User: How can a small helical protein bind a surface where exposed hydrophobic side chains lie among charged groups and backbone that needs hydrogen-bond partners? The target is a cyclic nucleotide-binding domain-containing protein from Limosilactobacillus.

Target: MIKSEAIILSINEVYEAINSDSQVRQLMRTVPLNILERMRVRYFASKQFVLHQDERYDHTYLLVSGRVKVFLNSPSGKQVVLDVYEPGMFLGEQEAIINRPYSASIVNISPVTVLEMANADFVEWT

Starting minibinder: GLRDILDRLEGEDIETLIGAARVAVTRAAHRLMPPDEQNALFMDFNQALEEVRAIPDEDEAEARLREVLEEVEEQIEASRRRRRRRRR

In silico complex, binder last:
Amino acid sequence: MIKSEAIILSINEVYEAINSDSQVRQLMRTVPLNILERMRVRYFASKQFVLHQDERYDHTYLLVSGRVKVFLNSPSGKQVVLDVYEPGMFLGEQEAIINRPYSASIVNISPVTVLEMANADFVEWT
Amino acid sequence: GLRDILDRLEGEDIETLIGAARVAVTRAAHRLMPPDEQNALFMDFNQALEEVRAIPDEDEAEARLREVLEEVEEQIEASRRRRRRRRR
């Protein structure tokens, strides 16, 4: 079997996922096909998508549906909520560009769908 | 404004303040600026953050970071005023 069928199914899954949000569809108009082929659609129930401040991650994420809380934990243990992100916003994209650990923690506060891409692919696309 | 996020983190180290600033600027630029202006803003902002990281005195570094955020606020507001005038 030629591996082209698996690539077509992966691309179809991405297009199905982004149909839900016009802002995401507009962003995705420019993605090169070779990068699109490598993207993964990921689904998480509330509280199951967690990225930690001061850690390094190999992937950049695009929020397609749902909401994500962005926060810091102070040394005293106090949690400071910085923002709530909505579909069309990237997670970790600036850190991918400048090659630094995450500046804040992230947790989903609703079920979410995200597109997962390698940092190098995000940097190439943009 | 943008500097308000630093007031919520009084007493934290400079890297915590930088992280909060990055989140705030990213959100504001995404909501309030066209994409071509966003790219220019982020290039300048990331360079300014490296200058802040290079300042060994943390009080001085924080003061510089606050200046950087004020400059970003001014750029965003200027962009908004240009768009409002054109809509007339």

Advisor: It has to cover the hydrophobic patches while satisfying the polar groups it buries. The starting binder lays its first two helices against the target's strands around V80 and L82, and its third along target Q94, I98 and R100. None of these binders has been made or tested; all structures and outcomes are computed.

User: If we make R8L and V23M in the binder, do we lose affinity?

Advisor: Yes, predicted affinity falls. Binder R8 hydrogen-bonds to the backbone of target V81, whereas leucine only rests against V80. M23 keeps valine's contacts with target V70 and L82 and reaches A104, but binder A20 loses touch with L82. The missing hydrogen bond or the extra bulk could be responsible. The starting design remains the baseline, the best design so far.

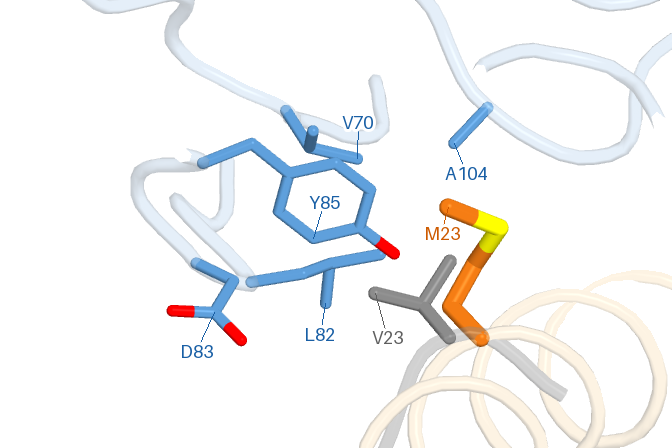
V23M beside target V70, L82 and A104, with the old side chain gray, the new one orange and target residues blue. Each close-up shows one of several predicted models, with close polar atoms joined by dashes; the description keeps to bonds found in a majority of the models.

User: Would A20D strengthen the binder's grip?

Advisor: No, the predicted grip is far weaker. A20, on the second helix, sits against target L82. The variant has no reliable pose, so its contacts are unknown, but pressing a carboxylate against leucine probably costs hydration with nothing in return. Alanine stays.

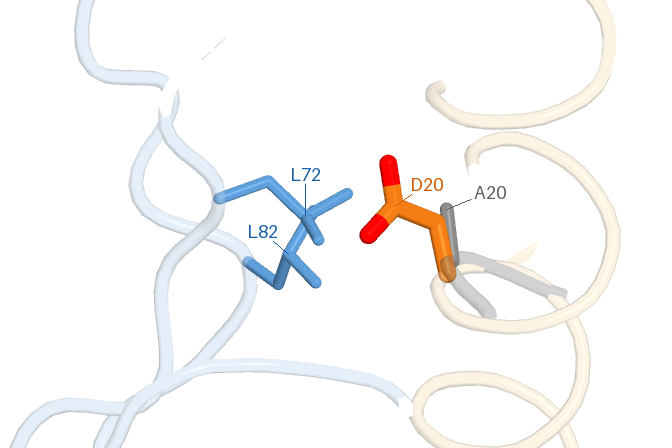
A20D near target L72 and L82, with the variant laid onto the earlier design's pose.

User: Compare the H30N variant with the baseline: which binds more tightly?

Advisor: The variant does, in the prediction. On the second helix, histidine only touches target M89. Asparagine keeps that contact, adds F90, and hydrogen-bonds to both the F90 backbone and E93. Its compact amide can donate and accept hydrogen bonds, which seems to suit this spot. Binder G19 and R22 also gain backbone hydrogen bonds to target S103 and Q94, respectively. H30N enters the baseline.

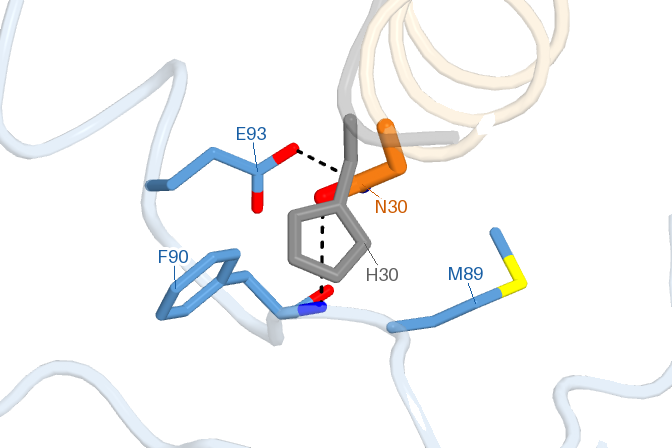
H30N beside target M89, F90 and E93, with the old binder laid onto the new pose.

User: Is it true that R31F with R53M would leave binding unaffected?

Advisor: No, predicted binding drops sharply. F31 lies against target M89, as arginine does. M53, on the third helix, removes a positive charge near target R100 but makes no lasting contact, and binder R22 loses its salt bridge to target E95. Relieving the repulsion evidently does not rescue the pair, though neither replacement can be blamed individually. Both are dropped.

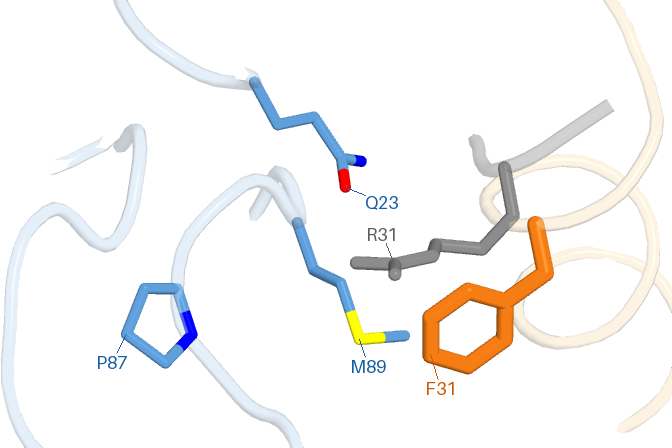
R31F with target Q23, P87 and M89.

User: Does E12D cost us affinity?

Advisor: Yes, a great deal is predicted to be lost. E12, in the loop after the first helix, hydrogen-bonds to target S74 and S76 and nestles against S74. The shorter aspartate keeps those bonds and gains a salt bridge to target K78, but loses the packing. Glutamate's length may matter, although the contacts hardly explain so large a fall. E12 stays.

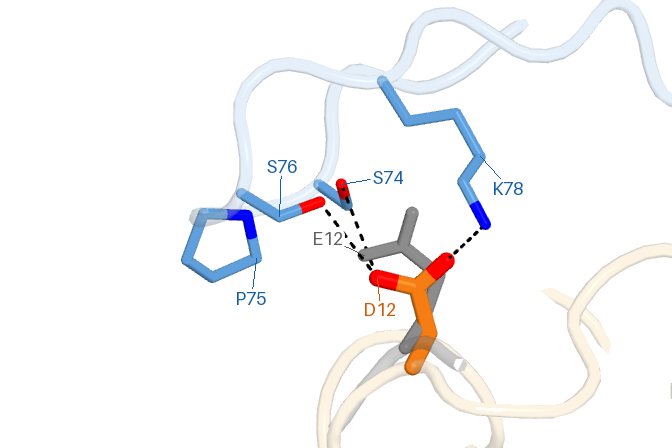
E12D beside target S74, S76 and K78.

User: Would N39R tighten the hold on the target?

Advisor: No, the modelled hold weakens. N39, on the third helix, rests on target I97. Arginine leaves it for T126 and a hydrogen bond to the V123 backbone, while binder P35 loses contact with T126. Those new contacts apparently do not repay the ones surrendered, so the baseline stands.

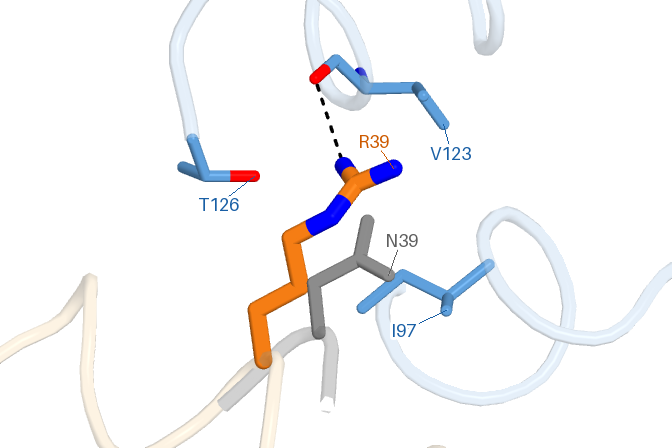
N39R with target I97, V123 and T126.

User: Which binds more tightly, the baseline or a variant with M43R and E50I?

Advisor: The baseline is predicted to. Along the third helix, M43 covers target I97 and I98, and E50 forms a salt bridge with target R100. Neither new side chain keeps a steady contact. Putting charge beside hydrophobic residues and a hydrocarbon beside arginine plausibly mismatches both sites. Neither is kept.

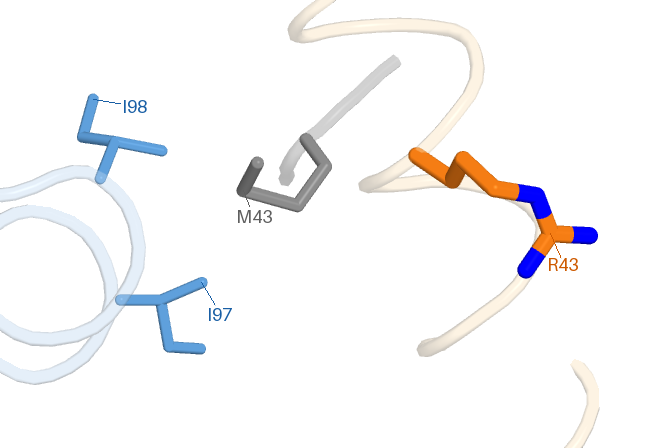
M43R beside target I97 and I98.

User: Would E50R on its own leave binding unaffected?

Advisor: No, computed binding drops. Arginine cannot pair with target R100 and finds no other partner, while binder G19 and R22 lose their hydrogen bonds to target S103 and Q94. Isoleucine also gives up this salt bridge, suggesting that the acid is useful. E50 stays.

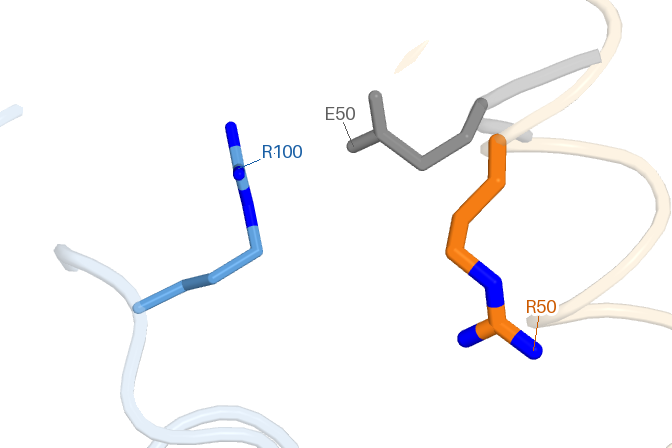
E50R near target R100.

User: If we make R8N and N30H, does affinity suffer?

Advisor: Yes, predicted affinity falls steeply. N8 no longer reaches the backbone of target V81. H30 touches target M89 and hydrogen-bonds to Q23, but gives up asparagine's bonds to F90 and E93. Undoing H30N probably explains part of the fall, and the share due to R8N is unknown. The baseline is unchanged.

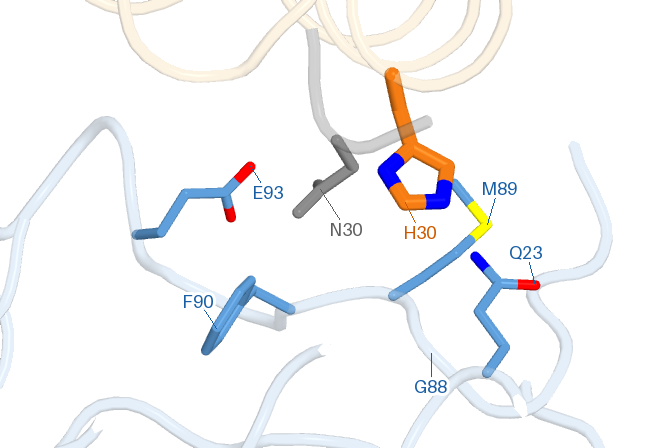
N30H with target Q23, M89, F90 and E93.

User: Would E12D together with D13P strengthen the grip?

Advisor: No, it is expected to weaken. D12 bonds to target S76 and K78 but loses glutamate's hold on S74. P13 settles against target P75, which the original aspartate only grazes. The loss is smaller than with E12D alone, so proline may partly compensate, by packing or by stiffening the loop. The pair is set aside.

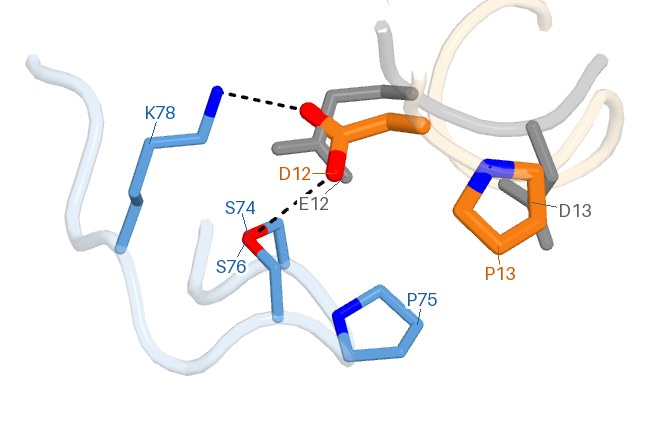
E12D and D13P beside target S74, P75, S76 and K78.

User: Between the T26S variant and the baseline, which binds more tightly?

Advisor: The prediction favors the variant. T26, on the second helix, hydrogen-bonds to target Q94, while serine bonds to both Q94 and E93. Shedding the methyl group may free the hydroxyl to reach the carboxylate. T26S joins H30N in the baseline.

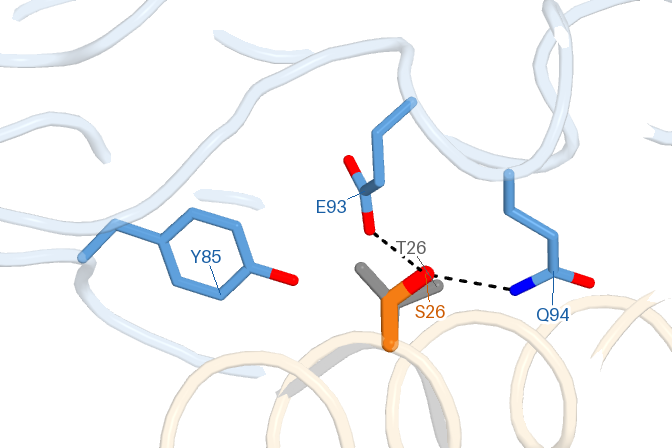
T26S with target Y85, E93 and Q94.

User: Is binding indifferent to P35R with F42L?

Advisor: No, modelled binding drops a long way. At the start of the third helix, P35 only brushes target T126, whereas arginine contacts T126 and F90. Further along, F42 spans target E93, Q94 and I97, but leucine keeps only Q94. Binder S26 also loses its bond to Q94, and N39 its contact with I97. Either the smaller side chain or the charge beside F90 could be at fault. Neither carries forward.

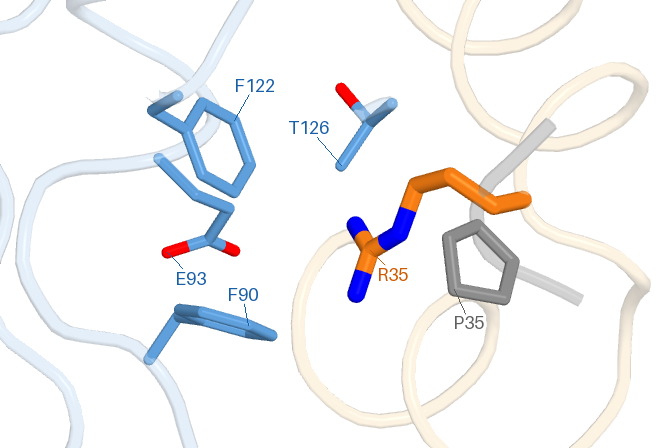
P35R with target F90, E93, F122 and T126.

User: If we make P35I and F42Y, do we lose affinity?

Advisor: No, we gain predicted affinity. I35 goes well beyond proline's reach, fitting against target L27, F90, F122, W125 and T126, a largely hydrophobic cluster. Y42 retains the ring's contacts with target E93, Q94 and I97 and adds a hydrogen bond to E93. Both look chemically well matched, but their contributions cannot be separated. Both enter the baseline.

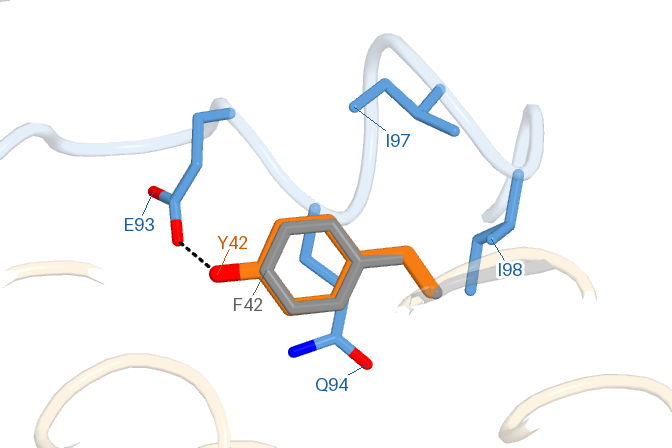
F42Y beside target E93, Q94, I97 and I98.

User: Would D36G improve the grip?

Advisor: No, predicted binding stays roughly where it is. Aspartate and glycine alike only skim target T126, so this third-helix side chain seems to contribute little. Binder R22 trades target E95 and P101 for a new bond to Q94, with no evident net effect. D36 is retained.

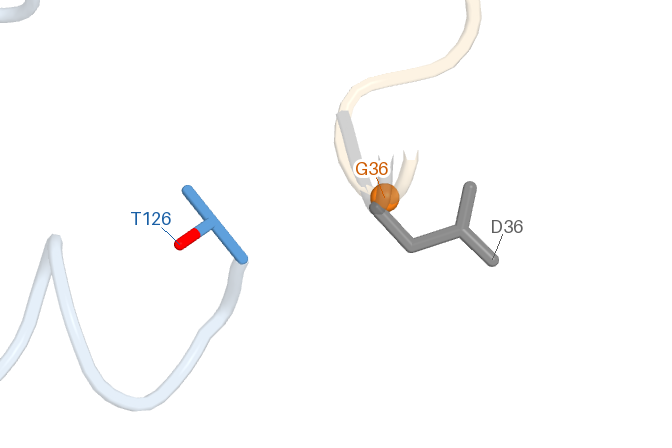
D36G near target T126.

User: How does the D13E variant compare with the baseline?

Advisor: They look equivalent in the prediction. The longer glutamate keeps the loop's charge and lies more fully against target P75, but that peripheral contact appears to add little. D13 stays.

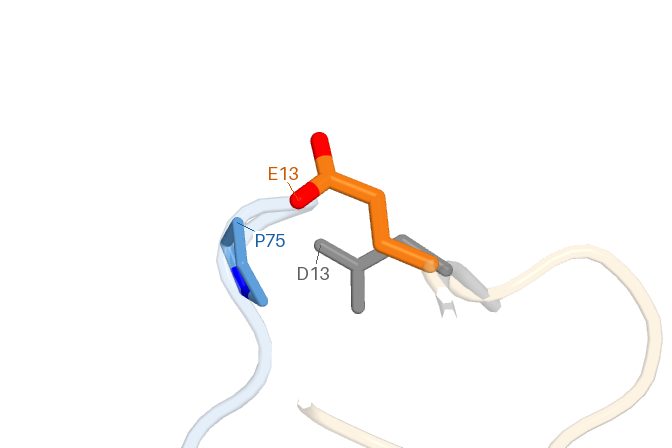
D13E beside target P75.

User: Is it true that N39K with R80G would leave binding unaffected?

Advisor: Yes, it is predicted to be essentially unaffected. Lysine preserves asparagine's contact with target I97, which arginine abandons, so that contact may matter more than charge here. Binder position 80, on the fourth helix, has no stable contact with the target as either residue. The baseline stands.

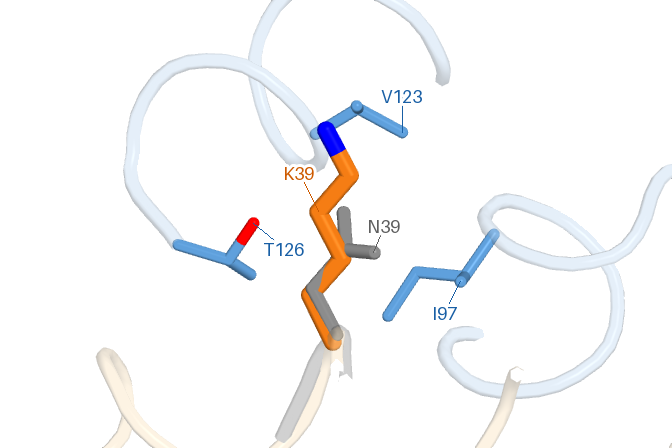
N39K with target I97, V123 and T126.

User: If we make R31M, does affinity fall?

Advisor: No, computed affinity holds about level. In this baseline, binder R31 hydrogen-bonds to target Q23, forms a salt bridge with E86 and lies against M89. Methionine keeps only M89, so the polar contacts seem dispensable. Phenylalanine also keeps M89, so that contact does not explain the fall with R31F and R53M. R31M is not adopted.

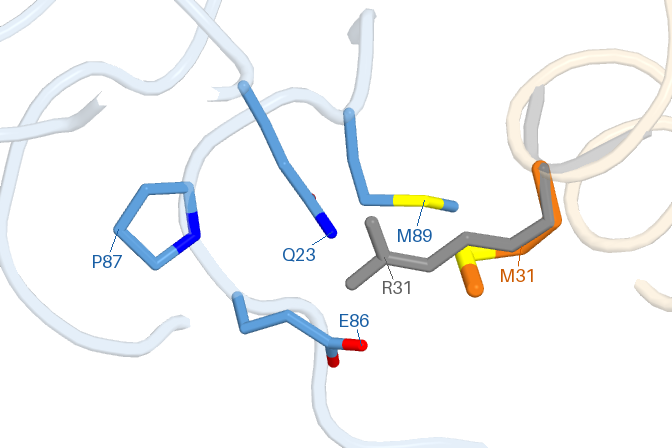
R31M with target Q23, E86, P87 and M89.

User: Which design comes out best overall?

Advisor: The one carrying T26S, H30N, P35I and F42Y. It is predicted to bind far better than the starting design, with a confidently modelled interface.

Final binder: GLRDILDRLEGEDIETLIGAARVAVSRAANRLMPIDEQNALYMDFNQALEEVRAIPDEDEAEARLREVLEEVEEQIEASRRRRRRRRR

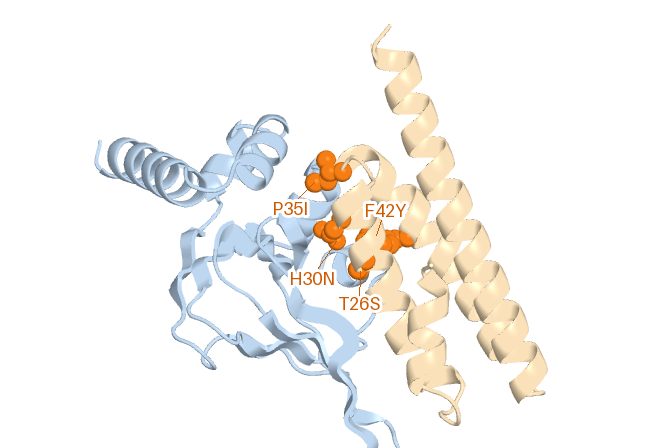
The whole final complex, with the target pale blue, the binder pale orange and the side chains that differ from the start as orange spheres.

User: What does this target want from a binder?

Advisor: The predictions favor compact hydrogen-bonding side chains at binder positions 26 and 30, serine and asparagine, facing target E93, Q94 and the F90 backbone. They also favor, as a pair, isoleucine at 35 against the cluster around target F90 and W125, and tyrosine at 42 reaching E93.

Around these, they support keeping binder A20 small and nonpolar against target L82, E12 long enough to rest on S74, E50 acidic opposite R100, and position 39 in touch with I97. The case for binder R8 on the V81 backbone, V23 against V70 and L82, and M43 on I97 is less certain, since each changes only in combination. Binder positions 13 and 36 tolerate the single replacements described, as does 31 with methionine.

The predictions argue against placing an acid beside target L82, shortening binder E12, setting a positive charge in place of E50, and trading established packing for a new polar contact.